The target is a Sel1 repeat family protein from Thauera.

Target sequence: MALQARFKLEDDDLDCVRAADEGDIEAQCDLGLLLLSHGMETEACGWFQKAARHFHPEAMQWLGRCMISGWGTAPDREAGITWLRRAAARGHATAGHMVAWIDTHPGPAPEGAELEAVLDGIEQKVILGALRETAE

Starting minibinder sequence: FYEMIQVLLDMADKEIDKAKHIIKTSKSEEERKQALEDYRLFLRIRYIIVVSAQSPAKLQKNVEFFKEVLRLVDQEAHKKFMKLYNS

Co-folded model of the target and the binder:
């Protein structure tokens, strides 16, 4: 595994890597997010896929976005949207907002960059909502 | 440009480190649970910073988001960011 060769993992990050290697589904999703936060999109997608096979809602949402954006593979918009729908069905709020936008958009599904921009906007809106809730 | 990204990265990494410390040391289950949510939230913010670092155009696209994040999270960093942005 080349993770440490690409960026320096701290000691407590290594505990997450070990748990993810041992099959801990929460750790697999968290490792994916940690890798994503350092721009390692292809590697992150692999870990999201592992957790999503076990129906982890956050991992399913991220896997859907990986496939729409083509991180590590050619873009597959339809497969990506399918994963977003599965995450929404599992109660993932952000995926629910994304699917709601897709389902109410007039005409054919928007193409690559336009879809990515809309999903990015929804993600940012959710983040700001969470921050405002704690700022009190 | 690069200075603005550094302000954002410093903010996100500080919040991530704070959250990791609370998760590791707090005896309150509620406090650890909140810190885990904060950890995941700031990892998501950090990704947006990394994407924005790819070009000045991408940073400009997300400037309003970053302004609000900083205003809510770290007023010192917000001041630094706005000074650089308005330069």
């Amino acid at each position: 595994m080349a993770l440490q060769a690409r960026f320096k993992l701290e000691d407590d990050d290594l505990d997450c890597v070990r748990a993810a290697d041992e099959g801990d589904i929460e750790a697999q999703c968290d490792l994916g997010l940690l890798l994503l936060s350092h721009g390692m999109e292809t590697e992150a997608c692999g870990w999201f896929q592992k957790a999503a096979r076990h129906f982890h809602p956050e991992a399913m949402q991220w896997l859907g976005r990986c496939m729409i954006s083509g991180w590590g593979t050619a873009p597959d918009r339809e497969a990506g949207i399918t994963w977003l729908r599965r995450a929404a069905a599992r109660g993932h709020a952000t995926a629910g907002h994304m699917v709601a936008w897709i389902d109410t958009h007039p005409g054919p599904a928007p193409e690559g960059a336009e879809l990515e921009a809309v999903l990015d906007g929804i993600e940012q809106k959710v983040i700001l909502g969470a921050l405002r809730e704690t700022a009190e | 440009f690069y200075e603005m990204i550094q302000v954002l990265l410093d903010m996100a990494d500080k919040e991530i480190d704070k959250a990791k410390h609370i998760i590791k040391t707090s005896k309150s289950e509620e406090e650890r649970k909140q810190a885990l949510e904060d950890y995941r939230l700031f990892l998501r913010i950090r990704y947006i910073i990394v994407v924005s670092a790819q070009s000045p155009a991408k940073l400009q696209k997300n400037v309003e988001f970053f302004k609000e994040v900083l205003r809510l999270v770290d007023q010192e960093a917000h001041k630094k960011f706005m000074k650089l942005y308005n330069s």

All structures and outcomes here are computed predictions, and none comes from a laboratory measurement.

What happens when the binder takes the replacements K20R and F65Y? K20, in its first helix, forms salt bridges with target E10, D12 and D13, while F65, in its third, rests on target Q124, I127 and L128. The variant ranks about level with the start, which remains the current lead. The arginine keeps only the bridge to D13 and the tyrosine leaves I127, but preserving charge and ring may be enough.

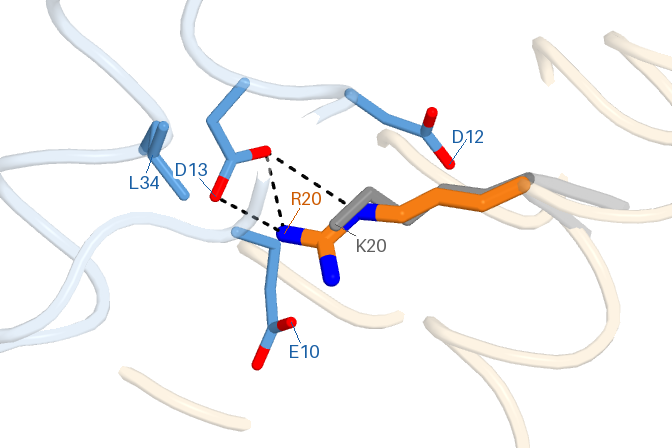
K20R beside target E10, D12 and D13, with the old side chain gray, the new one orange and the target blue. Each close-up shows one of several predicted models, with close polar atoms joined by dashes; the text goes by what most predictions agree on, which may be fewer bonds.

How do R44V and R46W fare in the second helix? R44 touches target L33 and I127 and pairs with E123; R46 hydrogen-bonds to target H38 and the S37 backbone. The modelled interface deteriorates. Valine reaches target W62 and tryptophan holds on to S37, but the salt bridge and the H38 bond disappear, a plausible cost.

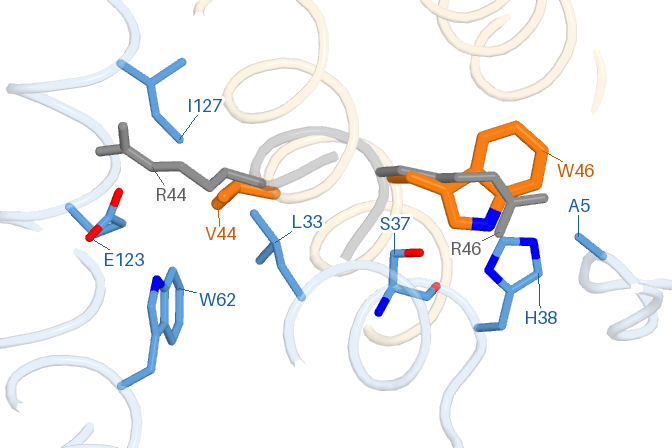
R44V and R46W near target L33, S37, H38, W62, E123 and I127.

What about aromatic rings, with L43F and I45F? L43 lies against target L33, L34 and S37, and I45 against target I127. This variant ranks lower. Binder F43 keeps the same neighbors while F45 only grazes I127, so the added bulk seems to buy no better fit.

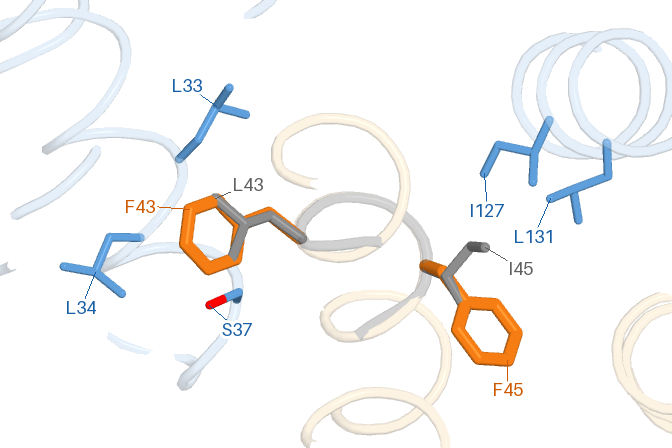
L43F and I45F near target L33, L34, S37 and I127.

Suppose L43T shortens that same leucine, while E68L replaces a glutamate that touches target L128 and pairs with R132? The modelled interface deteriorates. Threonine reaches only L33, and the new leucine keeps L128 but cannot form the salt bridge. Either loss could contribute.

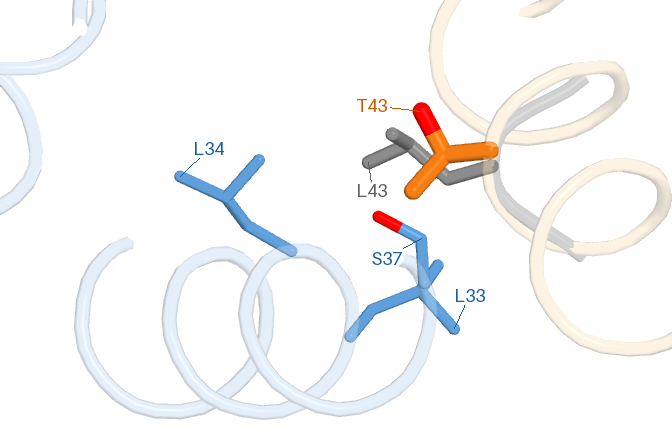
L43T beside target L33, L34 and S37.

And L43Y with L72Q, where L43 covers the target's L33 patch and L72 leans on target L131 and R132? The pair ranks lower. Tyrosine retains the leucine's partners, while glutamine trades nonpolar contact for a hydrogen bond to the R132 backbone. Their effects cannot be separated.

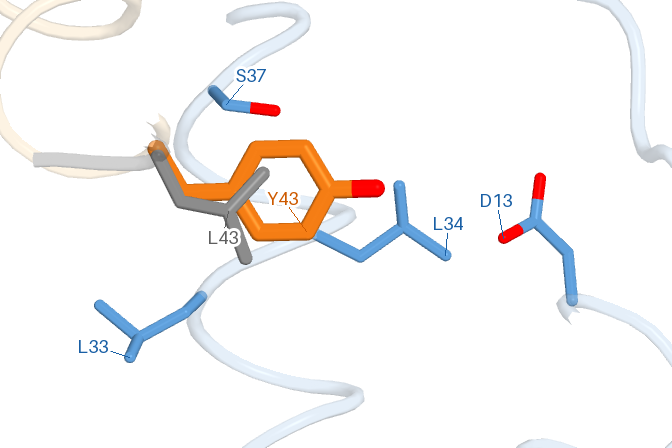
L43Y near target L33, L34 and S37.

What does L9F do, at a first-helix position with no lasting target contact? The ranking hardly moves. The phenylalanine finds no regular partner either, which probably explains why.

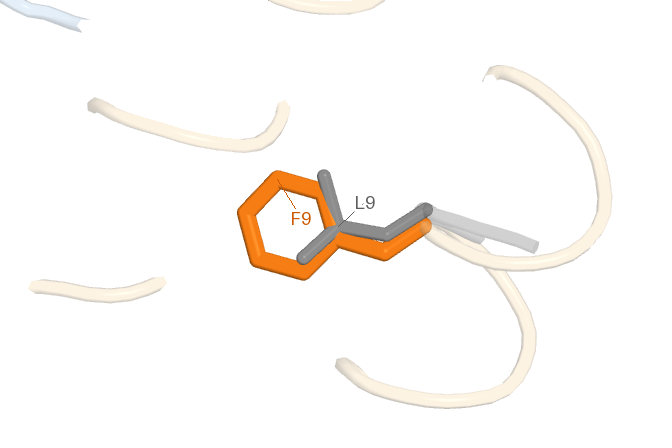
L9F, with no target residue close enough to show.

How does R46T turn out, given the arginine's hydrogen bonds to target S37 and H38? The modelled interface holds steady. Threonine still touches S37 but makes neither bond, suggesting they are dispensable here. The earlier drop with R44V and R46W may therefore owe more to losing R44 or to the tryptophan's bulk.

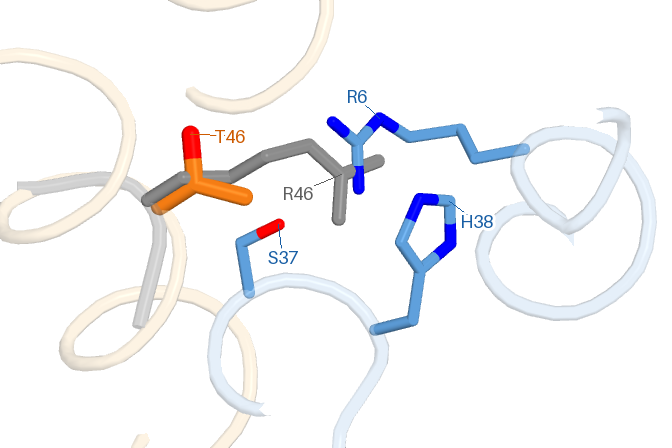
R46T near target R6, S37 and H38.

What follows if Y47F removes a hydroxyl? Y47, in the second helix, sits against target L36, E41 and W71 and hydrogen-bonds to E41. The modelled interface improves, and this variant becomes the current lead. Phenylalanine gives up E41 and nestles among L36, W62 and W71, while binder R44 also reaches W62. A wholly nonpolar ring probably suits this tryptophan-lined patch better.

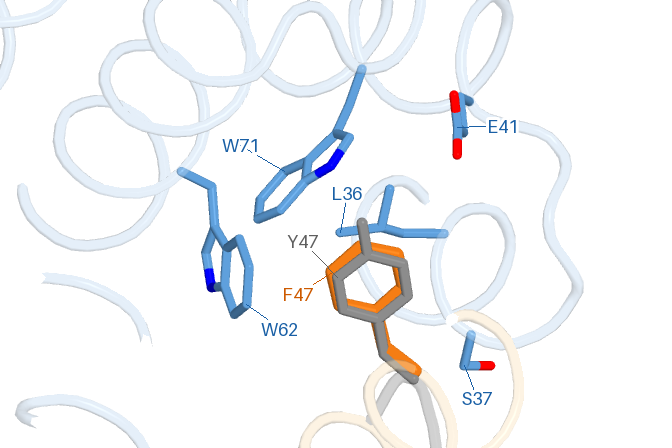
Y47F among target L36, E41, W62 and W71.

Where does L72K place the design, putting a charge where leucine meets target L131 and R132? It ranks about the same, so the current lead stands. Lysine's long carbon chain still touches L131, and the residue gains backbone hydrogen bonds to target L128 and T134. These may offset the loss of binder E68's salt bridge.

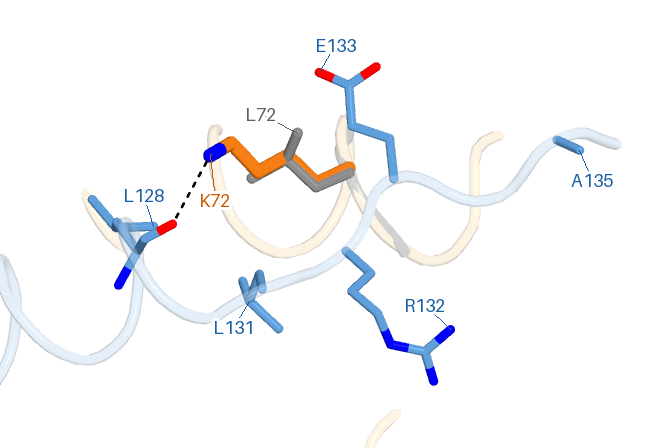
L72K near target L128, L131, R132 and E133.

What comes of R40Y and L41A? R40 forms salt bridges with target E26 and D30, and L41 fits against target I127, A130 and L131. The modelled interface deteriorates. Tyrosine hydrogen-bonds to D30 without matching its charge, and alanine loses touch with the target. Weaker charge pairing and thinner hydrophobic packing are both likely causes.

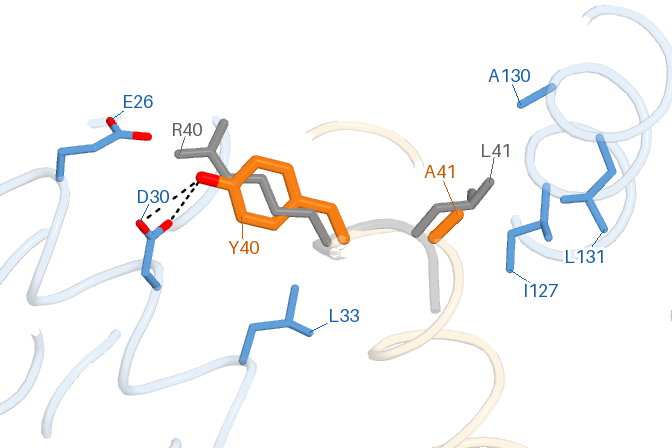
R40Y and L41A near target E26, D30, I127, A130 and L131.

What of V50W and E68T? V50 only brushes target S37 and G39, while E68 meets target L128 and pairs with R132. The ranking stays about level, and neither is kept. Tryptophan extends to target G39 and E41; threonine keeps L128 alone. Either the salt bridge matters little or the new ring compensates.

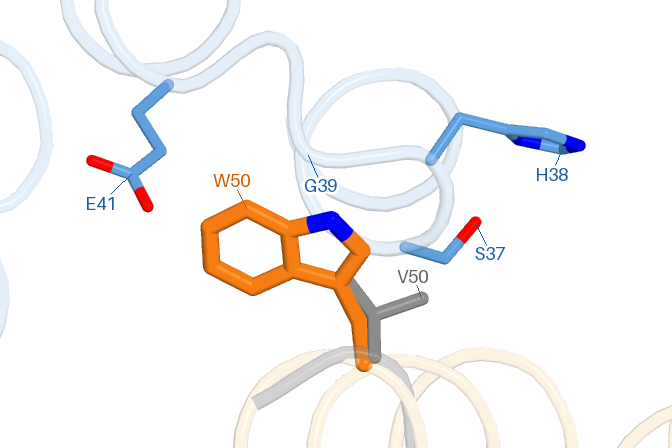
V50W near target S37, G39 and E41.

How does the binder respond to K18E and F47N? K18 has no regular target partner, whereas F47 contacts target L36, W62 and W71. The variant ranks lower. The glutamate also stays clear, and asparagine retains only L36. Losing both tryptophans is the likelier cause, though K18E is not tested alone.

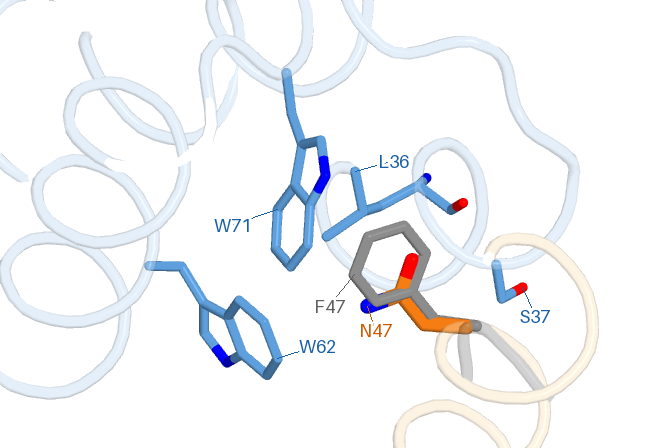
F47N beside target L36, W62 and W71.

What if two side chains shrink, through F42L and V50S? F42 touches target L131, and V50 skims target S37 and G39. The modelled interface is essentially unchanged. Leucine loses its contact and serine stays marginal, perhaps harmlessly because other binder residues also cover L131.

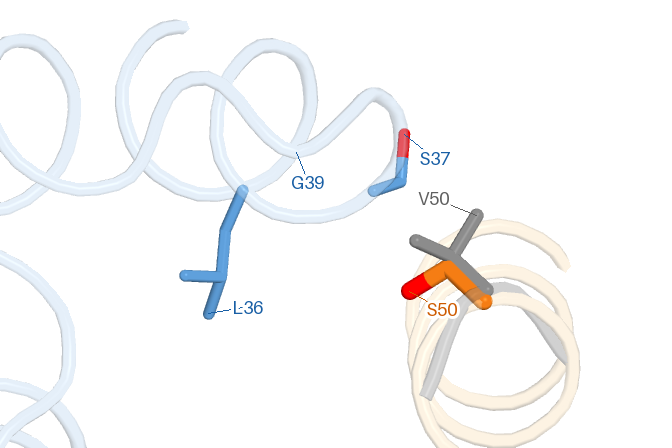
V50S near target L36, S37 and G39.

What does L43Q do to the spot where leucine meets target L33, L34 and S37? It ranks alongside the current lead without displacing it. Glutamine still lies against both leucines and hydrogen-bonds to S37, suggesting that a flexible polar side chain can serve here if it has enough reach.

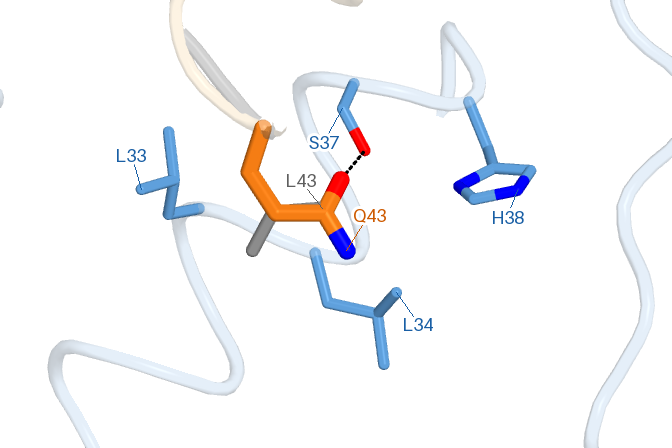
L43Q beside target L33, L34 and S37.

What happens when Q6E joins L9F, at first-helix positions that both lack lasting target contact? The variant ranks higher and becomes the current lead, carrying Y47F with it. Binder E6, D10 and D13 all form salt bridges with target R6, and binder F9 settles against target L3 and R6. The acidic cluster may draw in the target's N-terminal segment, giving the ring a surface to meet. L9F alone changed little in the starting design, but Q6E is never isolated, so the credit belongs to the pair.

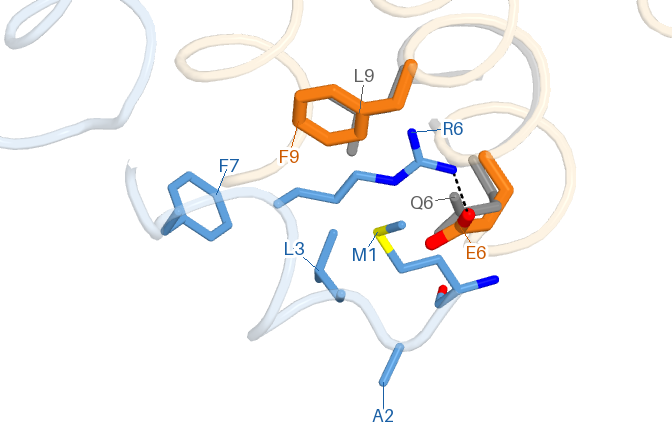
Q6E and L9F near target L3, R6 and F7.

How do L43Y and R46Q fare together? L43 contacts target L33, L34 and S37, and R46 now touches target S37 and H38 and hydrogen-bonds to the backbones of target R6 and S37. The modelled interface deteriorates. Tyrosine keeps the same neighbors, but glutamine holds only S37, and binder E6 and D10 lose their bridges to target R6. The pair may unsettle the N-terminal contact.

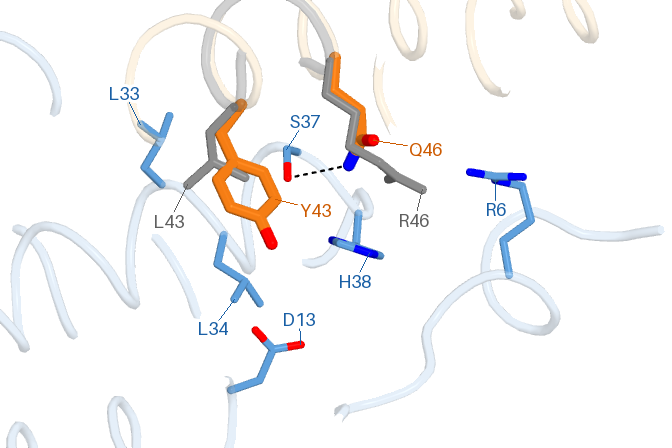
L43Y and R46Q near target R6, L33, L34, S37 and H38.

What does R40K change, where arginine pairs with target E26 and D30? Very little in the ranking, and the current lead stays. Lysine makes the same salt bridges, so positive charge seems to matter more than the group carrying it.

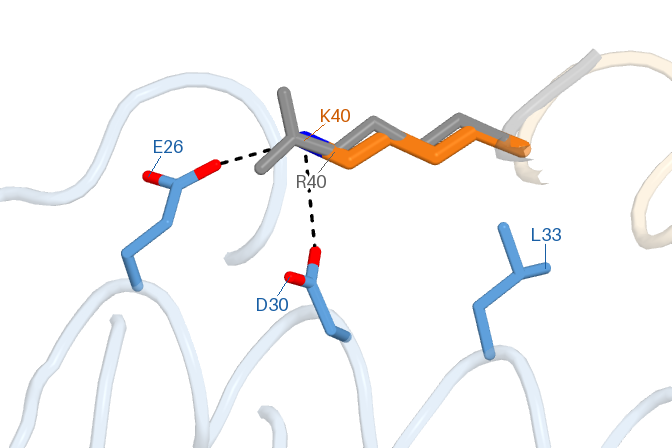
R40K near target E26 and D30.

And F66L with K67I, at third-helix positions without regular target contact? The variant ranks about the same and is set aside. Neither new residue engages the target, and although binder E6 loses its salt bridge, no net cost shows.

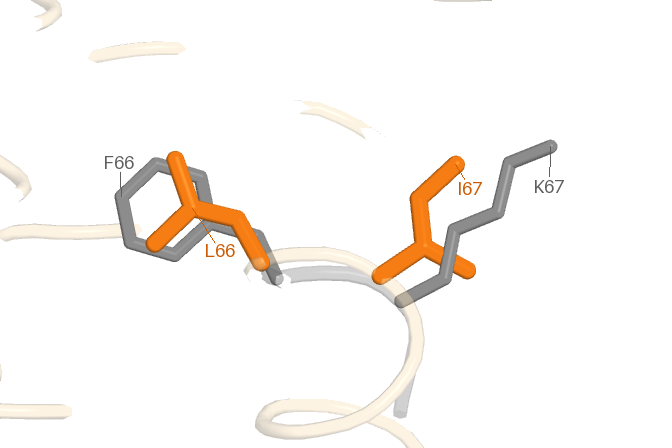
F66L and K67I, with no target residue close enough to show.

What results from K18E with F47R? K18 stands clear of the target, while F47 lies among target L36, S37, W62 and W71. This variant ranks lower. Arginine keeps both tryptophans and pairs with target D120 and E123, but approaches the like-charged target R65, and binder E6 and F9 lose their salt bridge and packing at the N-terminus. A charge probably suits this patch poorly, though K18E could contribute.

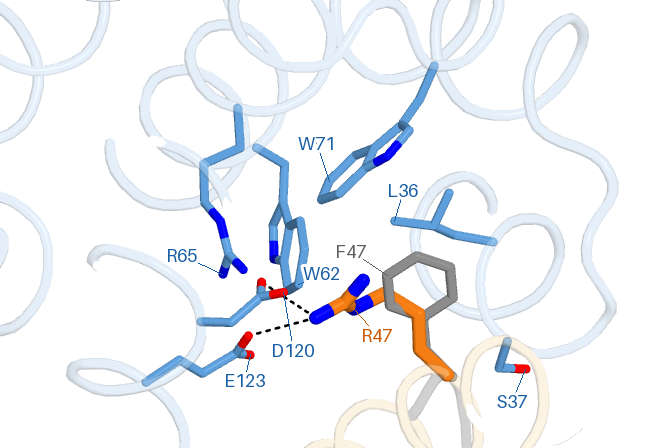
F47R near target W62, R65, W71, D120 and E123.

The best design combines Q6E, L9F and Y47F, and ranks far higher than the start, with a confidently predicted interface.

Final sequence: FYEMIEVLFDMADKEIDKAKHIIKTSKSEEERKQALEDYRLFLRIRFIIVVSAQSPAKLQKNVEFFKEVLRLVDQEAHKKFMKLYNS

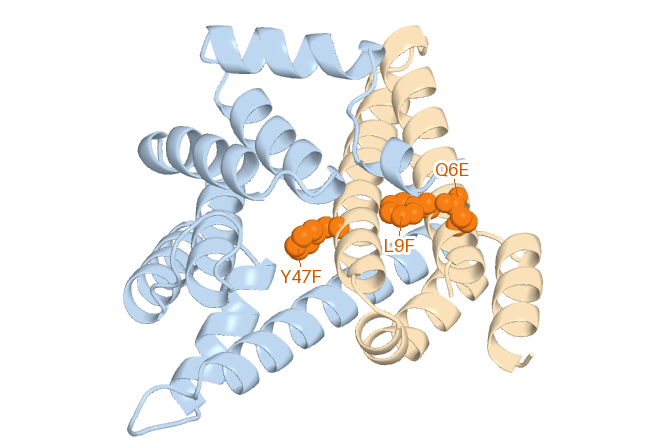
The final complex, with the target pale blue, the binder pale orange and the changed side chains as orange spheres.

The predictions favor a nonpolar aromatic ring at binder position 47, against target L36, W62 and W71. They also favor an acid at binder 6 together with phenylalanine at 9, gathering around target L3 and R6 with help from binder D10 and D13. Positive side chains at binder 20, 40 and 44 match the target's acids at D12 and D13, E26 and D30, and E123, respectively. Binder L41, I45 and F65 cover the hydrophobic stretch from target I127 to L131, and leucine or glutamine serves at binder 43. Binder positions 42, 50 and 72 appear more forgiving.

Judging from paired replacements, the predictions argue against polar or charged residues at binder 47, rings at 43, shrinking 41, and removing the positive charge at 40 or 44. An added hydrogen bond or salt bridge does not by itself ensure a better modelled interface.